The target was the chloroplastic Photosystem II D1 precursor processing protein PSB27-H2 from Arabidopsis thaliana.

Target sequence: SEEKLDEGEGVVGAFKTLFDPNERTKSGKELPKAYLKSAREVVKTMRESLKENPKDNAKFRRSADAAKESIRDYLSNWRGQKTVAGEESYVELENVIRALAKFYSKAGPSAPLPDEVKTEILDDLNKAEEFL

Starting design, a 68-residue minibinder: MKKYTKLEVARGALLAPLAAIEALGELLEDKKENGDISEEEEKEYEEILKNGKKKFKEYEKKLEKAEQ

The predicted pose of the binder on its target:
Amino acid sequence: SEEKLDEGEGVVGAFKTLFDPNERTKSGKELPKAYLKSAREVVKTMRESLKENPKDNAKFRRSADAAKESIRDYLSNWRGQKTVAGEESYVELENVIRALAKFYSKAGPSAPLPDEVKTEILDDLNKAEEFL
Amino acid sequence: MKKYTKLEVARGALLAPLAAIEALGELLEDKKENGDISEEEEKEYEEILKNGKKKFKEYEKKLEKAEQ
């Protein structure tokens, strides 16, 4: 009931800090915390998926599912959003998606990713992470 | 015994490729709506999507025949 005490000075400042929707990235830009969290999760799950041996079916399937879900969640919330559309991290994650789609469109969905494609995708993920 | 049939393993392998094709389609729609796509880039995306959907359907038919 009296939780709004001291709003004038210390409490108000603490609430603003707790509820600040933006975070300063490693590159010095301010971006929504929700965006950074979602993009970082895509980078994380994609790296984990790329490390898994396709012959270890359970781990491979779990990591592929995690990457799929993080990509779907990311795009569901952030595609078409003006605040992030021009960001380097957004562009690089788009490059990751395009590289995967391009490979599978040529080789078919059951083809293993060759090292060349994995390296390209890892480079794109590293570039994206520089701006997260 | 084994926890997964050959078909279940094969279907699991389709999840990431399908997600990538679907995601590219969503990105294309955004770029077209925003006008942030060249004719050259649009053609590239459309070819990837067309070929990817074709490959996916072919593979699904193979899996369905194997189930029979």
């Amino acid at each position: 009931s009296e939780e709004k005490l001291d709003e004038g000075e210390g409490v108000v400042g603490a609430f603003k800090t707790l509820f600040d929707p933006n975070e300063r990235t490693k590159s010095g830009k301010e971006l929504p915390k929700a965006y950074l969290k979602s993009a970082r999760e895509v980078v994380k799950t994609m790296r984990e998926s790329l490390k898994e041996n396709p012959k270890d079916n359970a781990k491979f399937r779990r990591s592929a599912d995690a990457a799929k879900e993080s990509i779907r969640d990311y795009l569901s919330n952030w595609r078409g959003q003006k605040t992030v559309a021009g960001e380097e991290s957004y562009v690089e994650l788009e490059n990751v998606i395009r590289a995967l789609a391009k490979f599978y469109s040529k080789a078919g969905p059951s083809a293993p990713l060759p090292d060349e494609v994995k390296t390209e995708i890892l480079d794109d993920l590293n570039k994206a992470e520089e701006f997260l | 015994m084994k926890k997964y049939t050959k078909l279940e393993v094969a279907r699991g392998a389709l999840l990431a490729p399908l997600a990538a094709i679907e995601a590219l389609g969503e990105l294309l729609e955004d770029k077209k709506e925003n006008g942030d796509i060249s004719e050259e880039e649009e053609k590239e995306y459309e070819e990837i999507l067309k070929n990817g959907k074709k490959k996916f359907k072919e593979y699904e038919k193979k899996l369905e025949k194997a189930e029979q």

All structures were modeled, and every effect on binding is a prediction rather than a measurement.

The first candidate carried A13Q in binder helix 1, where alanine had only grazed target P109. Relative to the starting design, A13Q greatly strengthened the predicted association. The binder shifted and Q13 packed against target F60, while binder E22 lost its salt bridge to target R72. The longer side chain probably reached an aromatic surface that alanine could not. This candidate became the parent.

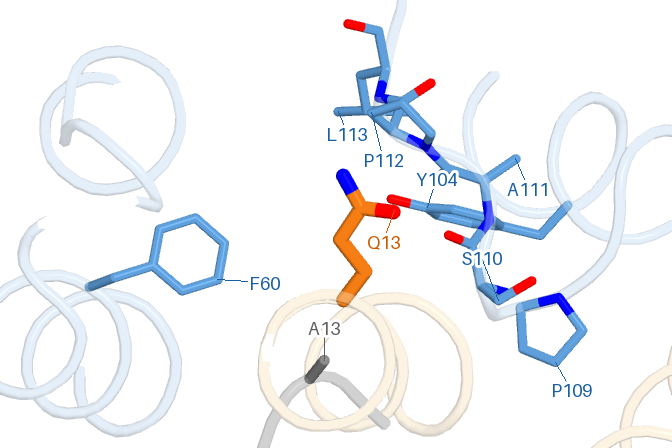
A13Q is shown near target F60, Y104 and P109, with the old side chain gray, the new one orange and target residues blue. Dashes in these pictures mark polar contacts in a single prediction; the text goes by what most predictions agree on, which may be fewer bonds.

P17E/L24W/K31D altered helix 1, where P17 had rested on target Y104 and P109, L24 had touched target R98 and A101, and K31 had paired with target E94. The substitutions made predicted binding much weaker and were discarded. The binder could not be placed reliably. Charge on a hydrophobic patch, tryptophan's bulk or repulsion from target E94 could each have contributed.

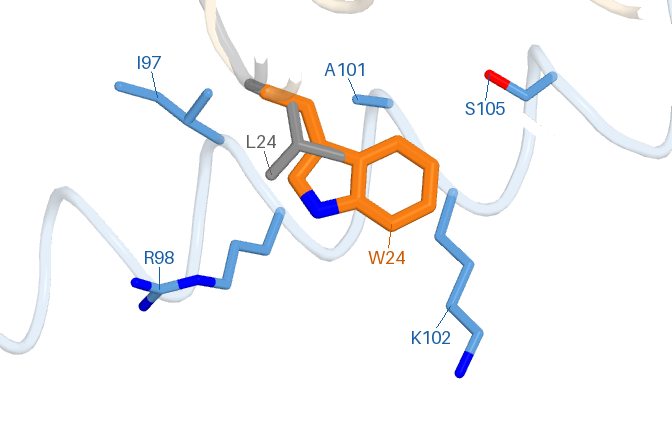
L24W is shown with target I97, R98, A101, K102 and S105.

A20F enlarged a helix 1 alanine that lay against target L100 and A101. Modeling suggested that the binder retained about the same affinity, and the parent was kept. F20 contacted target I71, L100 and Y104, but the pose moved and binder E26 lost its salt bridge to target R79. Losses elsewhere may have offset the added hydrophobic packing.

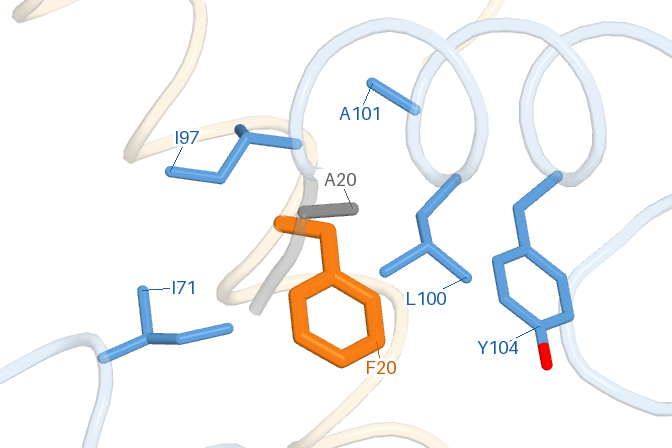
A20F is shown with target I71, I97, L100, A101 and Y104.

V9Q replaced a helix 1 valine that had no persistent target contact in the parent. Binding was expected to be weaker than the parent's, and valine was retained. Q9 likewise found no lasting partner, although the binder shifted and its E8 paired with target R72. The contacts did not explain the decline.

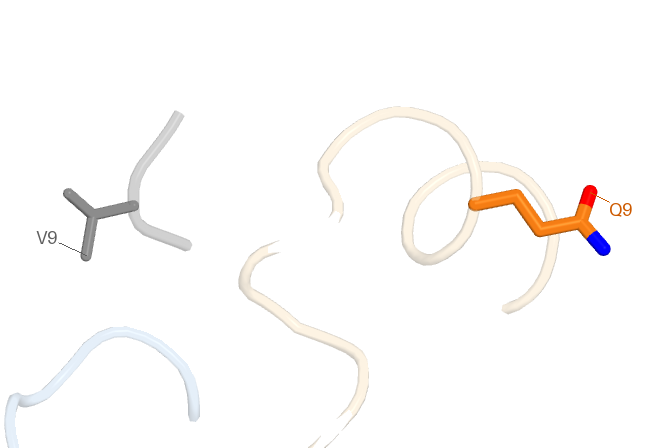
V9Q is shown with the parent superposed on the new pose and no target residue near enough to draw.

A20W returned to the alanine beside target L100 and A101. Relative to the parent, it weakened the modeled association and was dropped. W20 kept both neighbors and also reached target M46, I71, I97 and Y104 in a shifted pose. Accommodating the large indole ring may have cost more than its wider contact repaid.

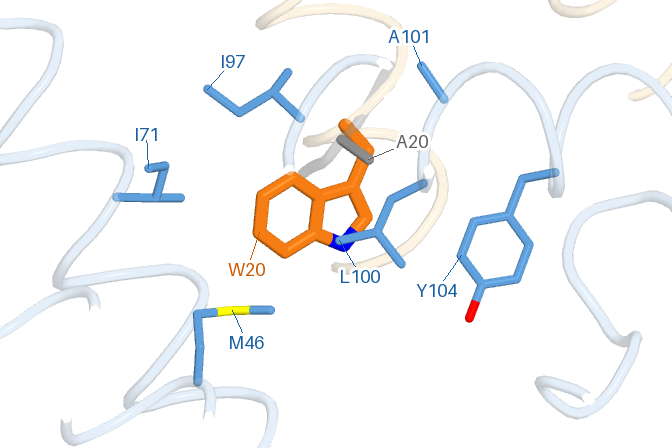
A20W is shown with target M46, I71, I97, L100, A101 and Y104.

A20I placed a branched side chain at the same site, facing target L100 and A101. It made predicted binding essentially no different, so alanine stayed. I20 touched the same residues, and a change of pose restored the salt bridge between binder E22 and target R72. The site apparently tolerated bulk up to phenylalanine without rewarding it.

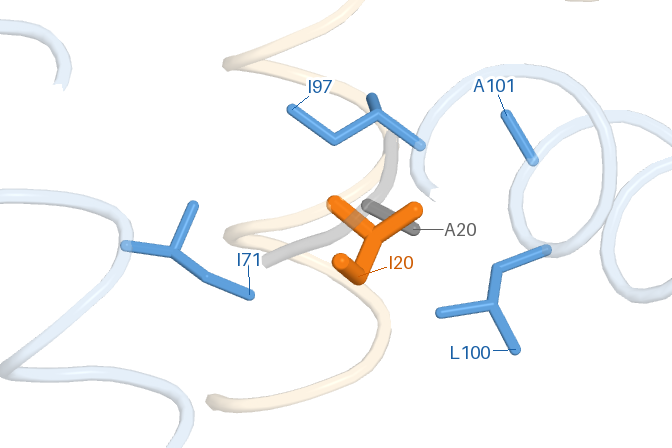
A20I is shown with target I71, I97, L100 and A101.

P17F/E44Y/F56W replaced the proline against target Y104 and P109, along with helix 2 residues E44 and F56, which brushed target K102 and P109, respectively. Modeling suggested a large loss of affinity, and the parent stood. No dependable binding mode emerged. Enlarging both positions 17 and 56 might have crowded target P109, although the individual effects could not be separated.

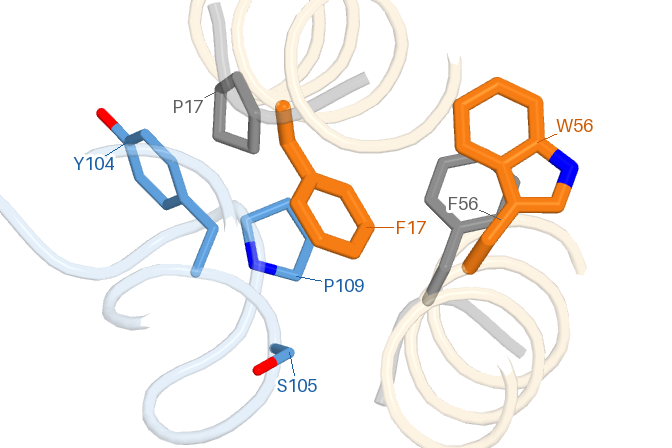
P17F and F56W are shown with target Y104, S105 and P109.

A16I changed a helix 1 alanine that made no consistent contact with the target. This variant was expected to bind more strongly than the parent. I16 packed against target A64, A67 and L100, while binder V9 and Q13 gained contacts with target N57 and P54, respectively. Isoleucine plausibly filled a nonpolar hollow above the small target alanines. The new parent carried A13Q/A16I.

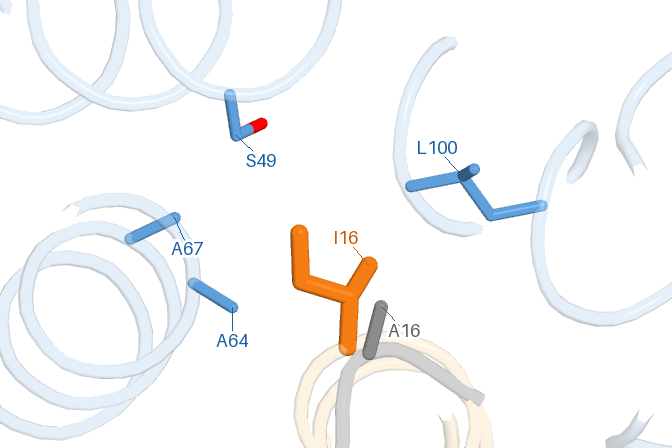
A16I is shown with target S49, A64, A67 and L100.

K31A removed the helix 1 lysine that formed a salt bridge with target E94. It did not appreciably alter the predicted association, and lysine was kept. A31 had no stable partner, while binder E44 paired with target K102. The original bridge may have contributed little, as is common near solvent, or the new one may have compensated.

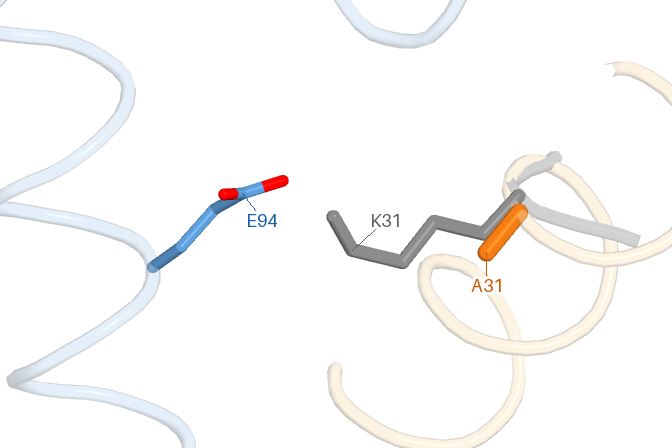
K31A is shown with target E94.

L15W replaced a helix 1 leucine lying across target A64, D65 and K68. It made computed binding much weaker and was rejected. W15 contacted target R61 and K68, and the neighboring binder residue I16 lost its packing with target A67 and L100. The rigid ring probably disturbed the fit of this part of the helix.

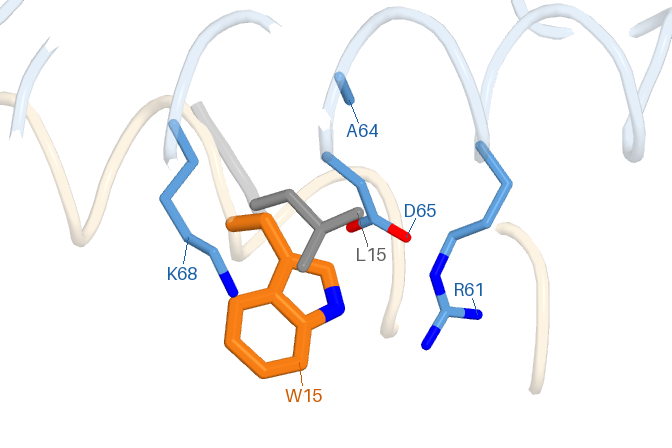
L15W is shown with target R61, A64, D65 and K68.

P17W changed only the proline that sat on target Y104 and P109. Modeling suggested that affinity fell sharply, so proline remained. W17 touched the same residues, but binder Y4 and V9 lost contact with target N57, and binder R11 came close to the similarly charged target R61. Proline's compact ring, or its influence on helix shape, likely helped position the binder's N-terminal region. Its removal might also have contributed to the earlier losses involving P17E and P17F.

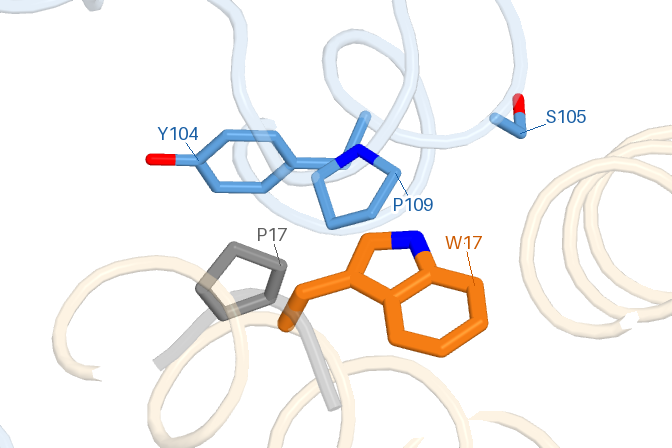
P17W is shown with target Y104, S105 and P109.

V9I/G12S/L24F modified helix 1, where V9 had touched target N57, G12 had skimmed target F60, R61 and A64, and L24 had lain against target I97, R98 and A101. Binding was expected to be slightly stronger than the parent's. I9 still touched target N57, and F24 kept target R98 and A101. S12 hydrogen-bonded to target N57 and R61 and packed against F60 and R61. These polar contacts were a plausible source of the gain, but no substitution was tested alone. All three entered the parent.

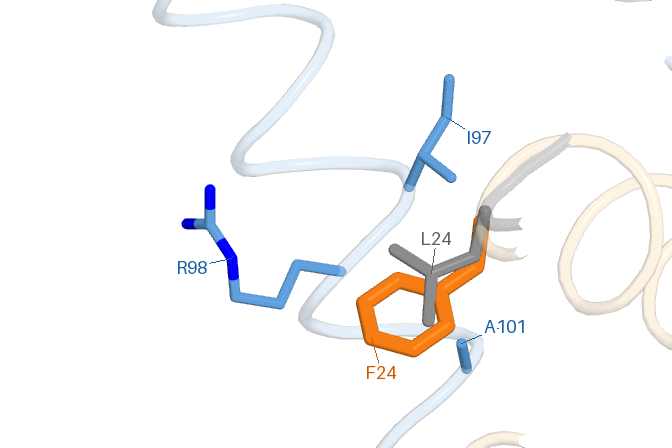
L24F is shown with target I97, R98 and A101.

A19V/A23L/I48Y enlarged helix 1 residues A19 and A23, which touched target K68 and I97, respectively, and helix 2 residue I48, which lay against target A101, K102 and S105. Relative to the parent, the combination weakened the predicted association and was not adopted. V19 additionally reached target I71 and R72, and L23 reached target I71 and L75. Y48 packed against target K102 and K106 but left A101, and binder K31 lost its bridge to target E94. The combined bulk may have impaired the seating of the helices, though no single substitution could be blamed.

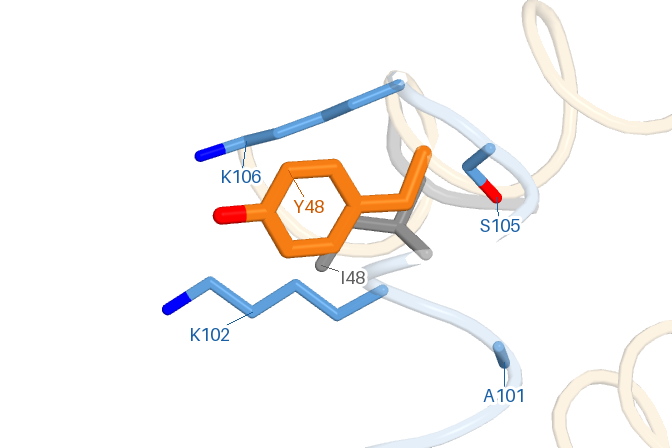
I48Y is shown with target A101, K102, S105 and K106.

E26I replaced a helix 1 glutamate that engaged target R79 through packing and a backbone hydrogen bond. It made little difference to modeled binding, and the parent was retained. I26 packed against target L75 and R79 without the hydrogen bond, suggesting a roughly even exchange of polar for nonpolar contact.

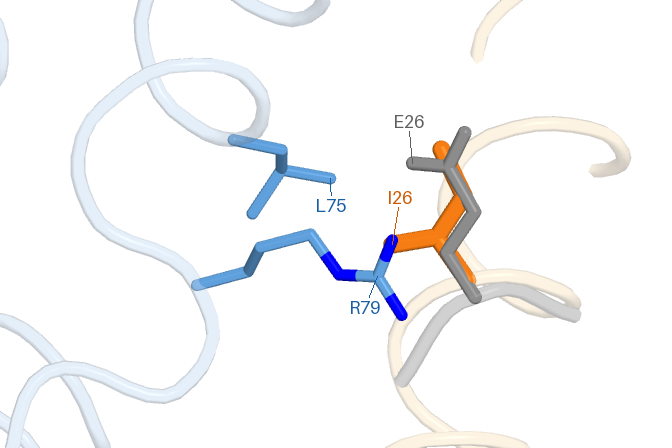
E26I is shown with target L75 and R79.

The best design overall carried V9I/G12S/A13Q/A16I/L24F. Its interface was modeled with confidence, and it was predicted to bind far more strongly than the starting design.

Final sequence: MKKYTKLEIARSQLLIPLAAIEAFGELLEDKKENGDISEEEEKEYEEILKNGKKKFKEYEKKLEKAEQ

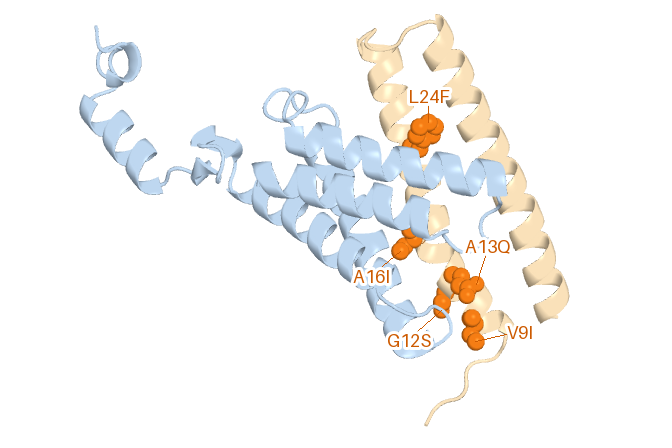
The whole final complex is shown with the target pale blue, the binder pale orange and side chains that differ from the start as orange spheres.

The predictions favored a binder that laid helix 1 along the target, with helix 2 residues Y45, I48, K55 and Y59 covering the target stretch from R98 to S110. The clearest gains came from extending alanines that had made little contact: glutamine at binder position 13, against target P54 and F60, and isoleucine at 16, against target A64 and A67. A small hydrogen-bonding serine at 12, facing target N57 and R61, was slightly favored as part of a set with I9 and F24.

The models also favored keeping leucine at binder position 15, across target A64, D65 and K68, and proline at 17, against target Y104 and P109. Alanine sufficed at 20, beside target L100, and the charge at either 26 or 31 could be removed with little predicted effect. They disfavored tryptophan at 15, 17 or 20, glutamine at 9, every candidate lacking P17, and the joint enlargement of 19, 23 and 48. Where a side chain already fitted, reaching more target residues did not reliably improve predicted binding.